# Fitting an antibody to a Pseudomonas PAS domain

How does an antibody grip a surface that mixes exposed charges, bare backbone and greasy rings? Each polar group it buries gives up water and needs a new partner. Our target, a PAS domain-containing protein from Pseudomonas, poses this problem with an acidic loop beside a helix.

Target: MSTALQLLQQIDAAYQRLHGKGIGADVFDGEESGRLDWLHEQAPFALLAHDASADPRFIYVNAAARQAFGYGEEEFIGLPSRLSADADAQADRDAILASVRERGFAQGYAGTRIRKDGSHFRIERGELWQLDEPKGQAALVWAAA

Starting antibody Fv: VH: EVQLVQSGAEVKKPGASVKVSCKASGYTFTSYYMYWVRQAPGQGLEWIGEIDPSDGSTNFNEKFKSRATLTVDTSTSTAYLELSSLRSEDTAVYYCARIRGSNYWGQGTLVTVSS VL: DIQMTQSPSSLSASVGDRVTITCKASQNVFNMVAWFQQKPGKAPKGLIYSASNLRSGVPSRFSGSGSGTDFTLTISSLQPEDFATYYCQQKFNYPWTFGQGTKVEIK

Backbone model:
């Protein structure tokens, strides 16, 4: 199992502890043994996580996140997560991240994000949750058209 | 082996309610969503809704939300669809299904609504 | 609701033929399309999920492709047991809508 899939397993376990079901429970139709691979390679929603450092950096991204934000995996991992939003969206982003630290989870989140090429796009139906191992936060977001 | 066994055919008058049961066996009932799908005679498939037996949470096709109720009884591993205020256009075969992983369907329950 | 439109509505083919059925979504559904087979008097049977993933126990002559709005189910060499009606379904956004079906008949 790759480092990315090992991290995804931990991200999914945190989600299960909060919700009693794994990520994608309502939309994934394959065998359970294939669910993490599907989340990583095929899920239509972007799945991301960043660490808990002073300037949090991405530690996990799935294929949909790479497509939506326009970064390759090598350049995406380690990128400061604040760079996914421009100055106008930082206060909104900071507020939701603070709420997740306090409450453990947020849902129904929508906002504006910025791609590698500088273009803007909307995210919606967002879910965010705290991670204890590794420490950090995870997000599940749908890129709007 | 996994089986989904549904209750028998029903004949109802307009305005009545019907409750279709779906008894599951051969797997951990609370680990999988249960779907409900119907098919009017000579027509295609229509998704009604779904239920997570572990917590009873549901999602509905909005078309049915005001008239349909999905429930489970985990002690008997049985899912139920209740449809109220029946109309003639509700005449259909009603299926329960477990879609995730291996694909299992009940045998279908014909509900006929006639005056 | 997202509309799923299948083509053709019906077709006749011979055993051994390559059969192609298409499904068009009214909006982007990414890869979130499933395919089902239904024989007369029987419950549907799932064939494919997430556009291209073959379900366990489904013969390898079945394959699916597509993303976005255009999807295809292919039967590489039609067999006698493949006479059925085929349905696509999107699982991108509620409600999970089906196409109207494609009936496959033997010549």
């Amino acid at each position: 199992m790759s480092t990315a899939l090992q991290l995804l397993q931990q991200i999914d376990a945190a989600y299960q502890r909060l919700h009693g079901k794994g990520i994608g429970a309502d939309v994934f139709d394959g065998e359970e043994s294939g669910r993490l691979d599907w989340l990583h390679e095929q899920a239509p929603f972007a799945l991301l996580a960043h660490d808990a450092s002073a300037d949090p950096r991405f530690i996990y991204v799935n294929a949909a996140a790479r497509q939506a934000f326009g970064y390759g995996e090598e350049e995406f991992i380690g990128l400061p997560s604040r760079l996914s939003a421009d100055a106008d969206a930082q206060a909104d982003r900071d507020a939701i991240l603070a709420s997740v630290r306090e409450r453990g989870f947020a849902q129904g989140y929508a906002g504006t994000r910025i791609r590698k090429d500088g273009s803007h796009f909307r995210i919606e139906r967002g879910e965010l949750w705290q991670l204890d191992e590794p420490k950090g936060q995870a997000a599940l977001v749908w890129a709007a058209a | 082996e996994v089986q989904l066994v549904q209750s028998g055919a029903e004949v109802k008058k307009p305005g009545a309610s019907v409750k279709v049961s779906c008894k599951a066996s051969g797997y951990t009932f609370t680990s999988y969503y249960m779907y409900w799908v119907r098919q009017a005679p000579g027509q295609g498939l229509e998704w009604i809704g779904e239920i997570d037996p572990s917590d009873g949470s549901t999602n509905f096709n909005e078309k049915f939300k005001s008239r349909a109720t999905l429930t489970v009884d985990t002690s008997t591993s049985t899912a139920y669809l209740e449809l109220s205020s029946l109309r003639s256009e509700d005449t259909a075969v009603y299926y329960c299904a477990r879609i995730r992983g291996s694909n299992y369907w009940g045998q279908g329950t014909l509900v006929t609504v006639s005056s | 609701d997202i509309q799923m439109t299948q083509s053709p509505s019906s077709l006749s083919a011979s055993v051994g033929d390559r059969v192609t059925i298409t499904c068009k979504a009214s909006q982007n559904v990414f890869n979130m399309v499933a395919w089902f087979q239904q024989k007369p008097g029987k419950a549907p049977k799932g064939l494919i999920y997430s556009a291209s993933n073959l379900r366990s126990g489904v013969p390898s002559r079945f394959s699916g492709s597509g993303s976005g709005t255009d999807f295809t189910l292919t039967i590489s060499s039609l067999q006698p047991e493949d006479f059925a009606t085929y349905y696509c379904q999107q699982k991108f956004n509620y409600p999970w809508t089906f196409g109207q079906g494609t009936k496959v008949e033997i010549k």

H: and L: mark the binder's heavy and light chains, each numbered sequentially, and unprefixed residues belong to the target. Nothing here was made or assayed, so all structures and outcomes are computed.

## 1. H:D55S + L:R55K

Q: H:D55 forms a salt bridge with K21, while L:R55 bridges to D29 and hydrogen-bonds to its backbone. How would binding shift with H:D55S + L:R55K?

A: It is predicted to stay about level, so the start remains the running best. The serine finds no steady partner, and the lysine keeps only the backbone bond. Those salt bridges seem dispensable, at least as a pair.

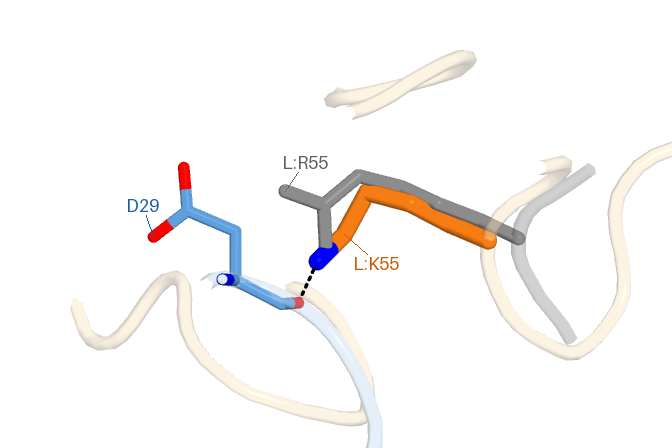
L:R55K beside D29, with the old side chain gray, the new one orange and the target blue. Only one of the repeated predictions is pictured each time, with dashes for its possible hydrogen bonds; the discussion ignores those that don't recur across predictions.

## 2. H:G101Y + L:F92V

Q: H:G101 bonds backbone to backbone with D29 and G30, and L:F92 rests on W142. Does H:G101Y + L:F92V help, hurt or do neither?

A: It hurts predicted binding. The tyrosine lies against A25, F28, E32 and R35, but the glycine's bonds vanish. The valine leaves W142, and its backbone bonds to R125. The new contacts apparently cannot repay the losses.

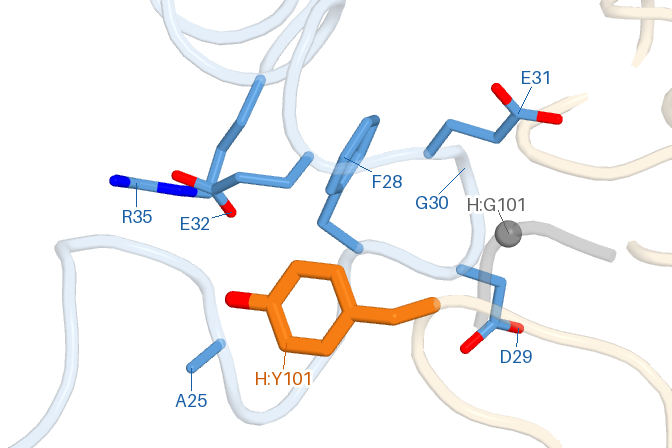
H:G101Y amid A25, F28, D29, G30, E32 and R35.

## 3. H:S102H + L:N53H

Q: H:S102 hydrogen-bonds to E31, and L:N53 to Q42. Does H:S102H + L:N53H favour binding or disfavour it?

A: The prediction strongly disfavours it. No reliable bound arrangement emerges, leaving no contacts to explain the result or single out either histidine.

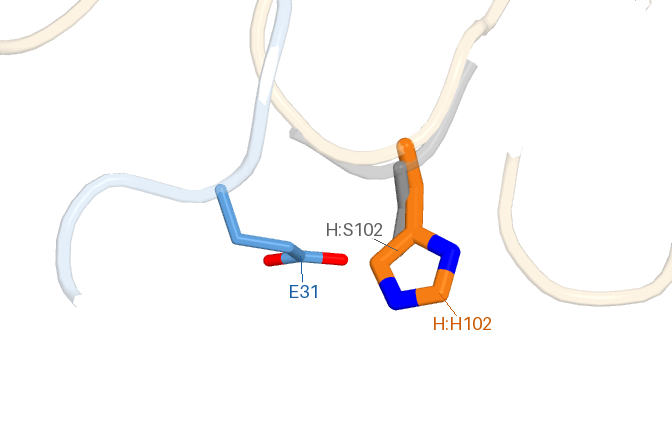
H:S102H next to E31.

## 4. H:G101A + H:S102T

Q: H:G101 and H:S102, in CDR-H3, hold the stretch from D29 to E31. Before we order H:G101A + H:S102T, does it hurt binding?

A: Yes, predicted binding suffers badly, and the antibody cannot be placed with confidence. Together with variant 2, this suggests that H:101 has no room for a side chain, though the threonine may share the blame.

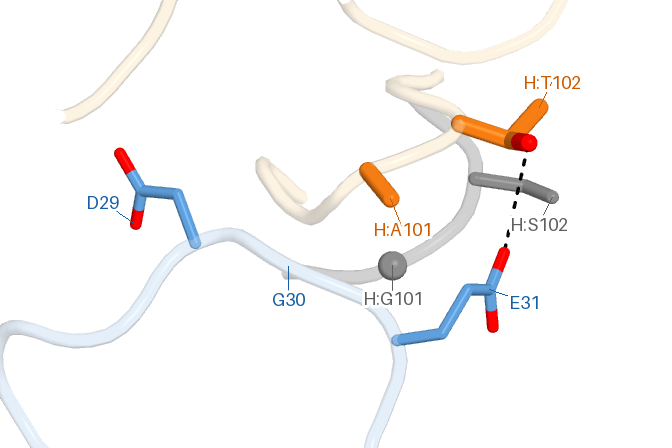
H:G101A + H:S102T along D29, G30 and E31.

## 5. H:I99P + H:S102R

Q: H:I99 leans on D29, and H:S102 bonds to E31. What does H:I99P + H:S102R do to recognition?

A: Predicted recognition improves, giving a new running best. Both new residues only graze the target, but H:R100 between them gains contact with F28 and G30, including a bond to the F28 backbone. Proline may stiffen the loop usefully, and arginine may suit the acidic surroundings; we cannot separate their effects.

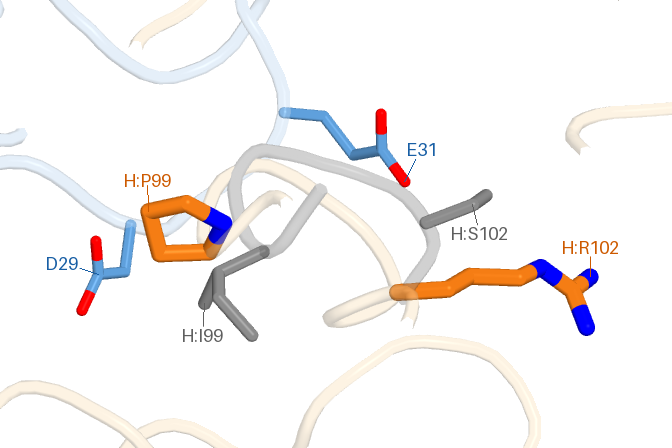
H:I99P + H:S102R near D29 and E31.

## 6. L:S50T + L:R55K

Q: L:S50 hydrogen-bonds to W38, and L:R55 holds D29 by charge and through its backbone. Is L:S50T + L:R55K bad news?

A: No, it is predicted to be good news, and both swaps join the running best. Threonine keeps the bond and adds packing against W38, while lysine retains only the backbone bond. Elsewhere, L:N93 bonds to R125. Threonine's extra methyl is a plausible cause, but it is never tested alone.

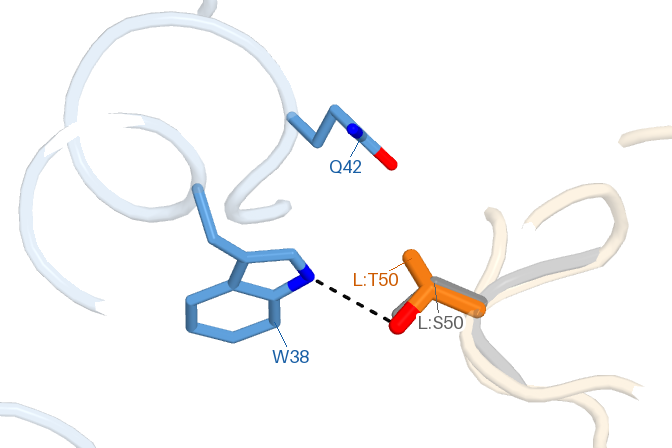
L:S50T beside W38 and Q42.

## 7. L:N28S + L:N53Q

Q: L:N28 just brushes A145, and L:N53 bonds to Q42. How would binding shift with L:N28S + L:N53Q?

A: It would likely weaken. Serine still brushes A145, and glutamine both bonds to Q42 and presses against it. Far away, H:D55 loses K21. The local contacts offer no clear explanation.

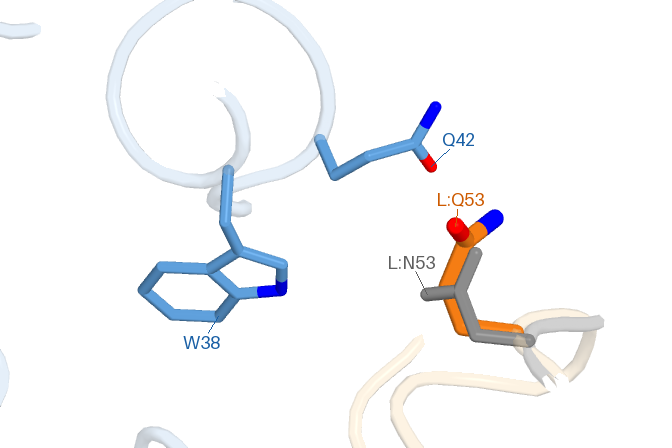
L:N53Q near W38 and Q42.

## 8. L:N31H + L:K55R

Q: L:N31 bonds to the backbone of Q42, and L:K55 to that of D29. Would you rate L:N31H + L:K55R helpful, harmful or neutral?

A: Very harmful, by prediction. Arginine regains the D29 salt bridge, but histidine finds no lasting contact, and H:R100 loses its bond to F28. Earlier running bests accommodated this arginine, so suspicion falls on losing L:N31.

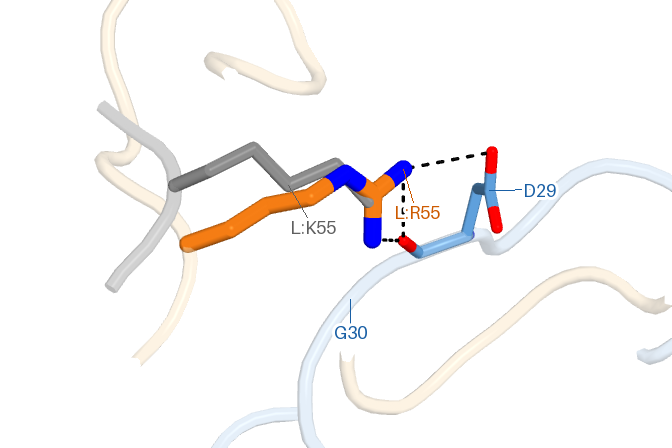
L:K55R beside D29 and G30.

## 9. L:F30L + L:Y49S

Q: L:F30 covers P44 and W142, and the framework residue L:Y49 lies across F28, D29 and G30. Does L:F30L + L:Y49S favour binding or disfavour it?

A: It is heavily disfavoured in the model, which yields no trustworthy complex. Removing broad aromatic faces probably costs too much packing, although either swap could be responsible.

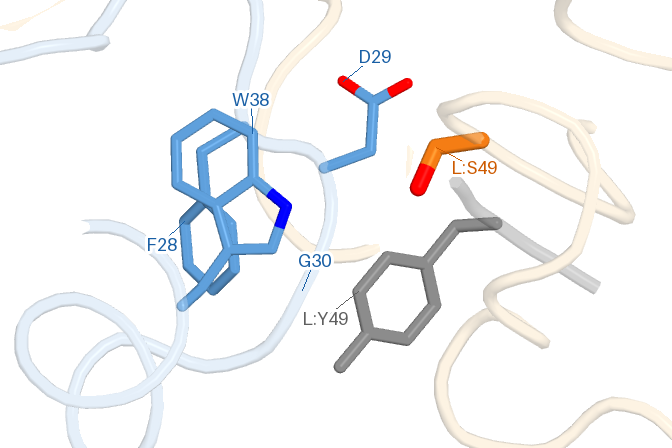
L:Y49S near F28, D29, G30 and W38.

## 10. H:D52W

Q: H:D52, in CDR-H2, forms a salt bridge with K21. Before H:D52W goes on the order sheet, does it hurt binding?

A: No, it is predicted to help, and it enters the running best. Tryptophan settles against K21 and A25, while H:D55 also gives up its bridge to K21. Lysine has a long hydrocarbon stem, and covering it may be worth more than pairing charges that water already stabilises.

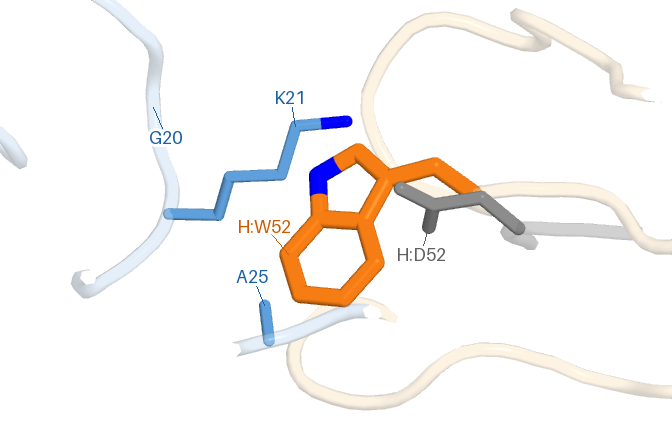
H:D52W beside G20, K21 and A25.

## 11. L:N53Q + L:N93Y

Q: L:N53 bonds to Q42, and L:N93 now only skims R125. How does L:N53Q + L:N93Y affect recognition?

A: Predicted recognition looks essentially the same, and the running best stands. Tyrosine bonds to E124 and lies against it and R125. Glutamine, however, scarcely reaches Q42, and L:F30 trades W142 for A145. Gains and losses may cancel.

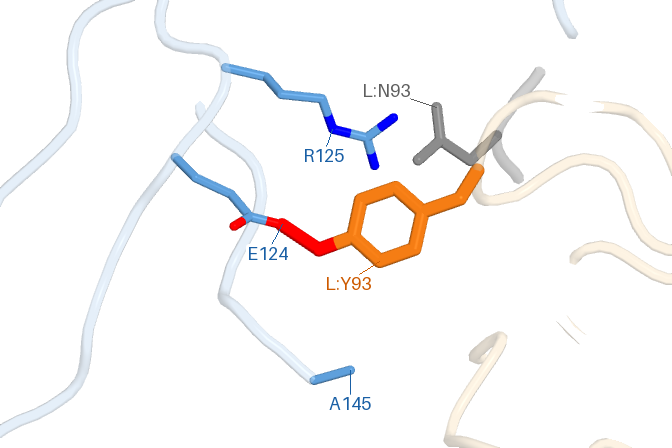
L:N93Y near E124, R125 and A145.

## 12. H:W52E

Q: H:W52 covers K21 and A25. Is H:W52E bad news for binding?

A: Yes, the prediction is worse. Glutamate restores a salt bridge with K21 but gives up the packing. With both acids now losing to tryptophan in single swaps, this position appears to reward a broad surface over a negative charge.

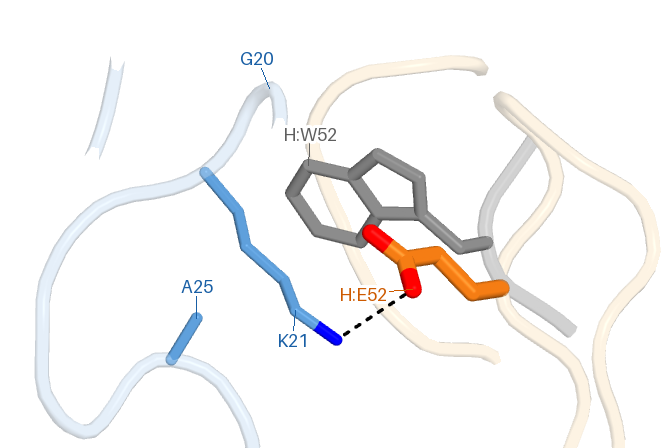
H:W52E beside G20, K21 and A25.

## 13. H:W52F + H:P99E

Q: H:W52 rests on K21 and A25, and H:P99 lightly meets D29. How would binding shift with H:W52F + H:P99E?

A: It would likely weaken sharply. Phenylalanine contacts G20 and K21 but misses A25. Glutamate sits close to D29, and the binder's H:E50 now lies near D26. Repulsion among acids is a likely culprit, so phenylalanine's own effect remains uncertain.

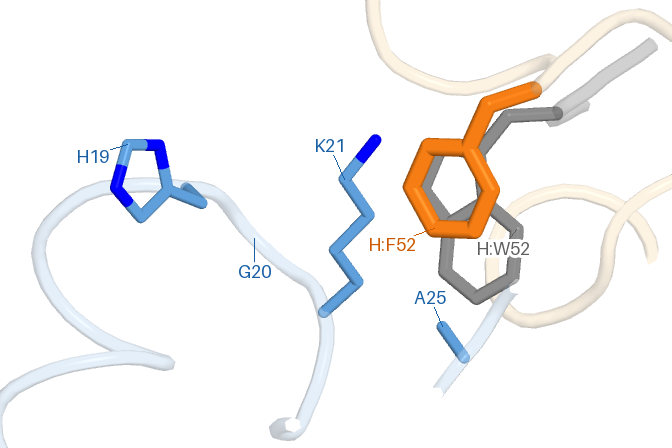
H:W52F near G20, K21 and A25.

## 14. L:F30Y + L:W96D

Q: L:F30 touches P44 and W142, and L:W96 sits against V27. Is L:F30Y + L:W96D helpful, harmful or neutral?

A: It is predicted to do severe harm. Tyrosine keeps P44 and bonds to the A143 backbone, but leaves W142. Aspartate makes no stable contact, and L:M32 loses W38. Replacing V27's hydrophobic cover with an acid, beside an acidic loop, is plausibly the larger cost.

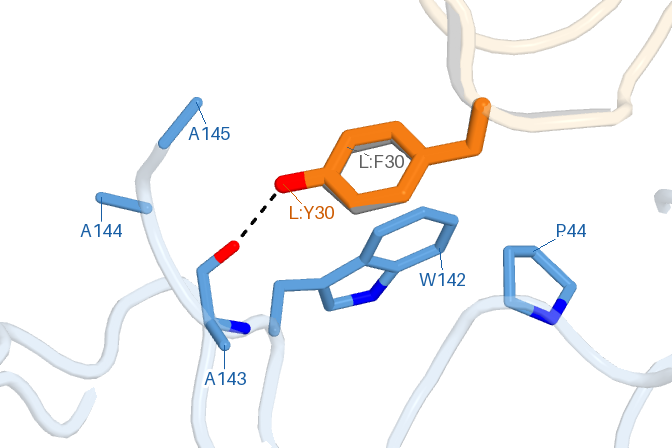
L:F30Y near P44, W142 and A143.

## 15. L:Y49I + L:K91N

Q: L:Y49 spans F28 to G30, while L:K91 forms a salt bridge with D29 and bonds to the D26 backbone. Does L:Y49I + L:K91N favour binding or disfavour it?

A: The prediction is far worse, with no dependable placement on the target. Isoleucine lacks tyrosine's flat face, and asparagine lacks lysine's reach and charge. Either could loosen the hold around D29.

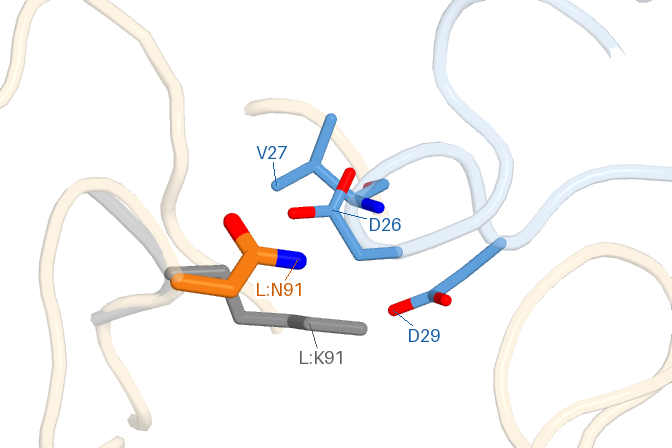
L:K91N near D26, V27 and D29, with the variant laid onto the earlier design's pose.

## What this target wants

The overall best is variant 10, carrying H:D52W + H:I99P + H:S102R + L:S50T + L:R55K. Its modelled interface is confident, and its predicted binding is far better than the start's.

Final design: VH: EVQLVQSGAEVKKPGASVKVSCKASGYTFTSYYMYWVRQAPGQGLEWIGEIWPSDGSTNFNEKFKSRATLTVDTSTSTAYLELSSLRSEDTAVYYCARPRGRNYWGQGTLVTVSS VL: DIQMTQSPSSLSASVGDRVTITCKASQNVFNMVAWFQQKPGKAPKGLIYTASNLKSGVPSRFSGSGSGTDFTLTISSLQPEDFATYYCQQKFNYPWTFGQGTKVEIK

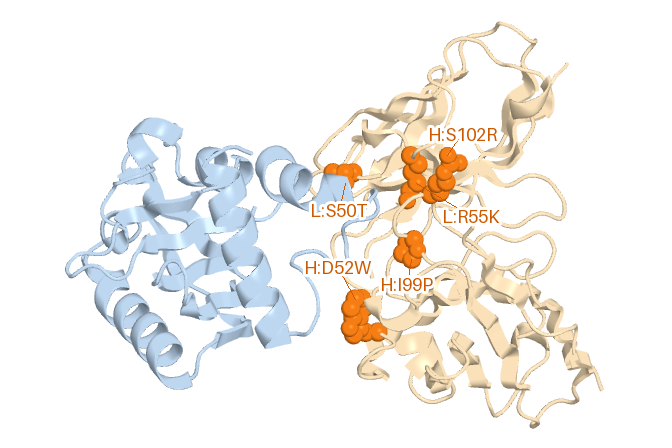
The whole final complex, with the target pale blue, the binder pale orange and side chains changed from the start as orange spheres.

The predictions favour a close hold on the loop around D29. Glycine at H:101 pairs with its backbone, the aromatic L:Y49 covers it, and the positive H:R100, L:K91 and L:K55 meet its acids or backbone. H:P99 and H:R102 are favoured as a pair, perhaps for supporting H:R100.

Around that centre, they favour broad side chains on hydrophobic surfaces: H:W52 and H:Y33 by K21 and A25, L:W96 and L:M32 on V27, and L:F30 and L:F92 by W142. Along the helix, small polar residues suit the site, with L:T50 at W38 and L:N31 and L:N53 at Q42.

The predictions argue against acids at H:52, H:99 or L:96, a side chain at H:101, and losing L:Y49, L:K91 or L:N31. Only H:52 is tested alone, so the other warnings rest on paired swaps.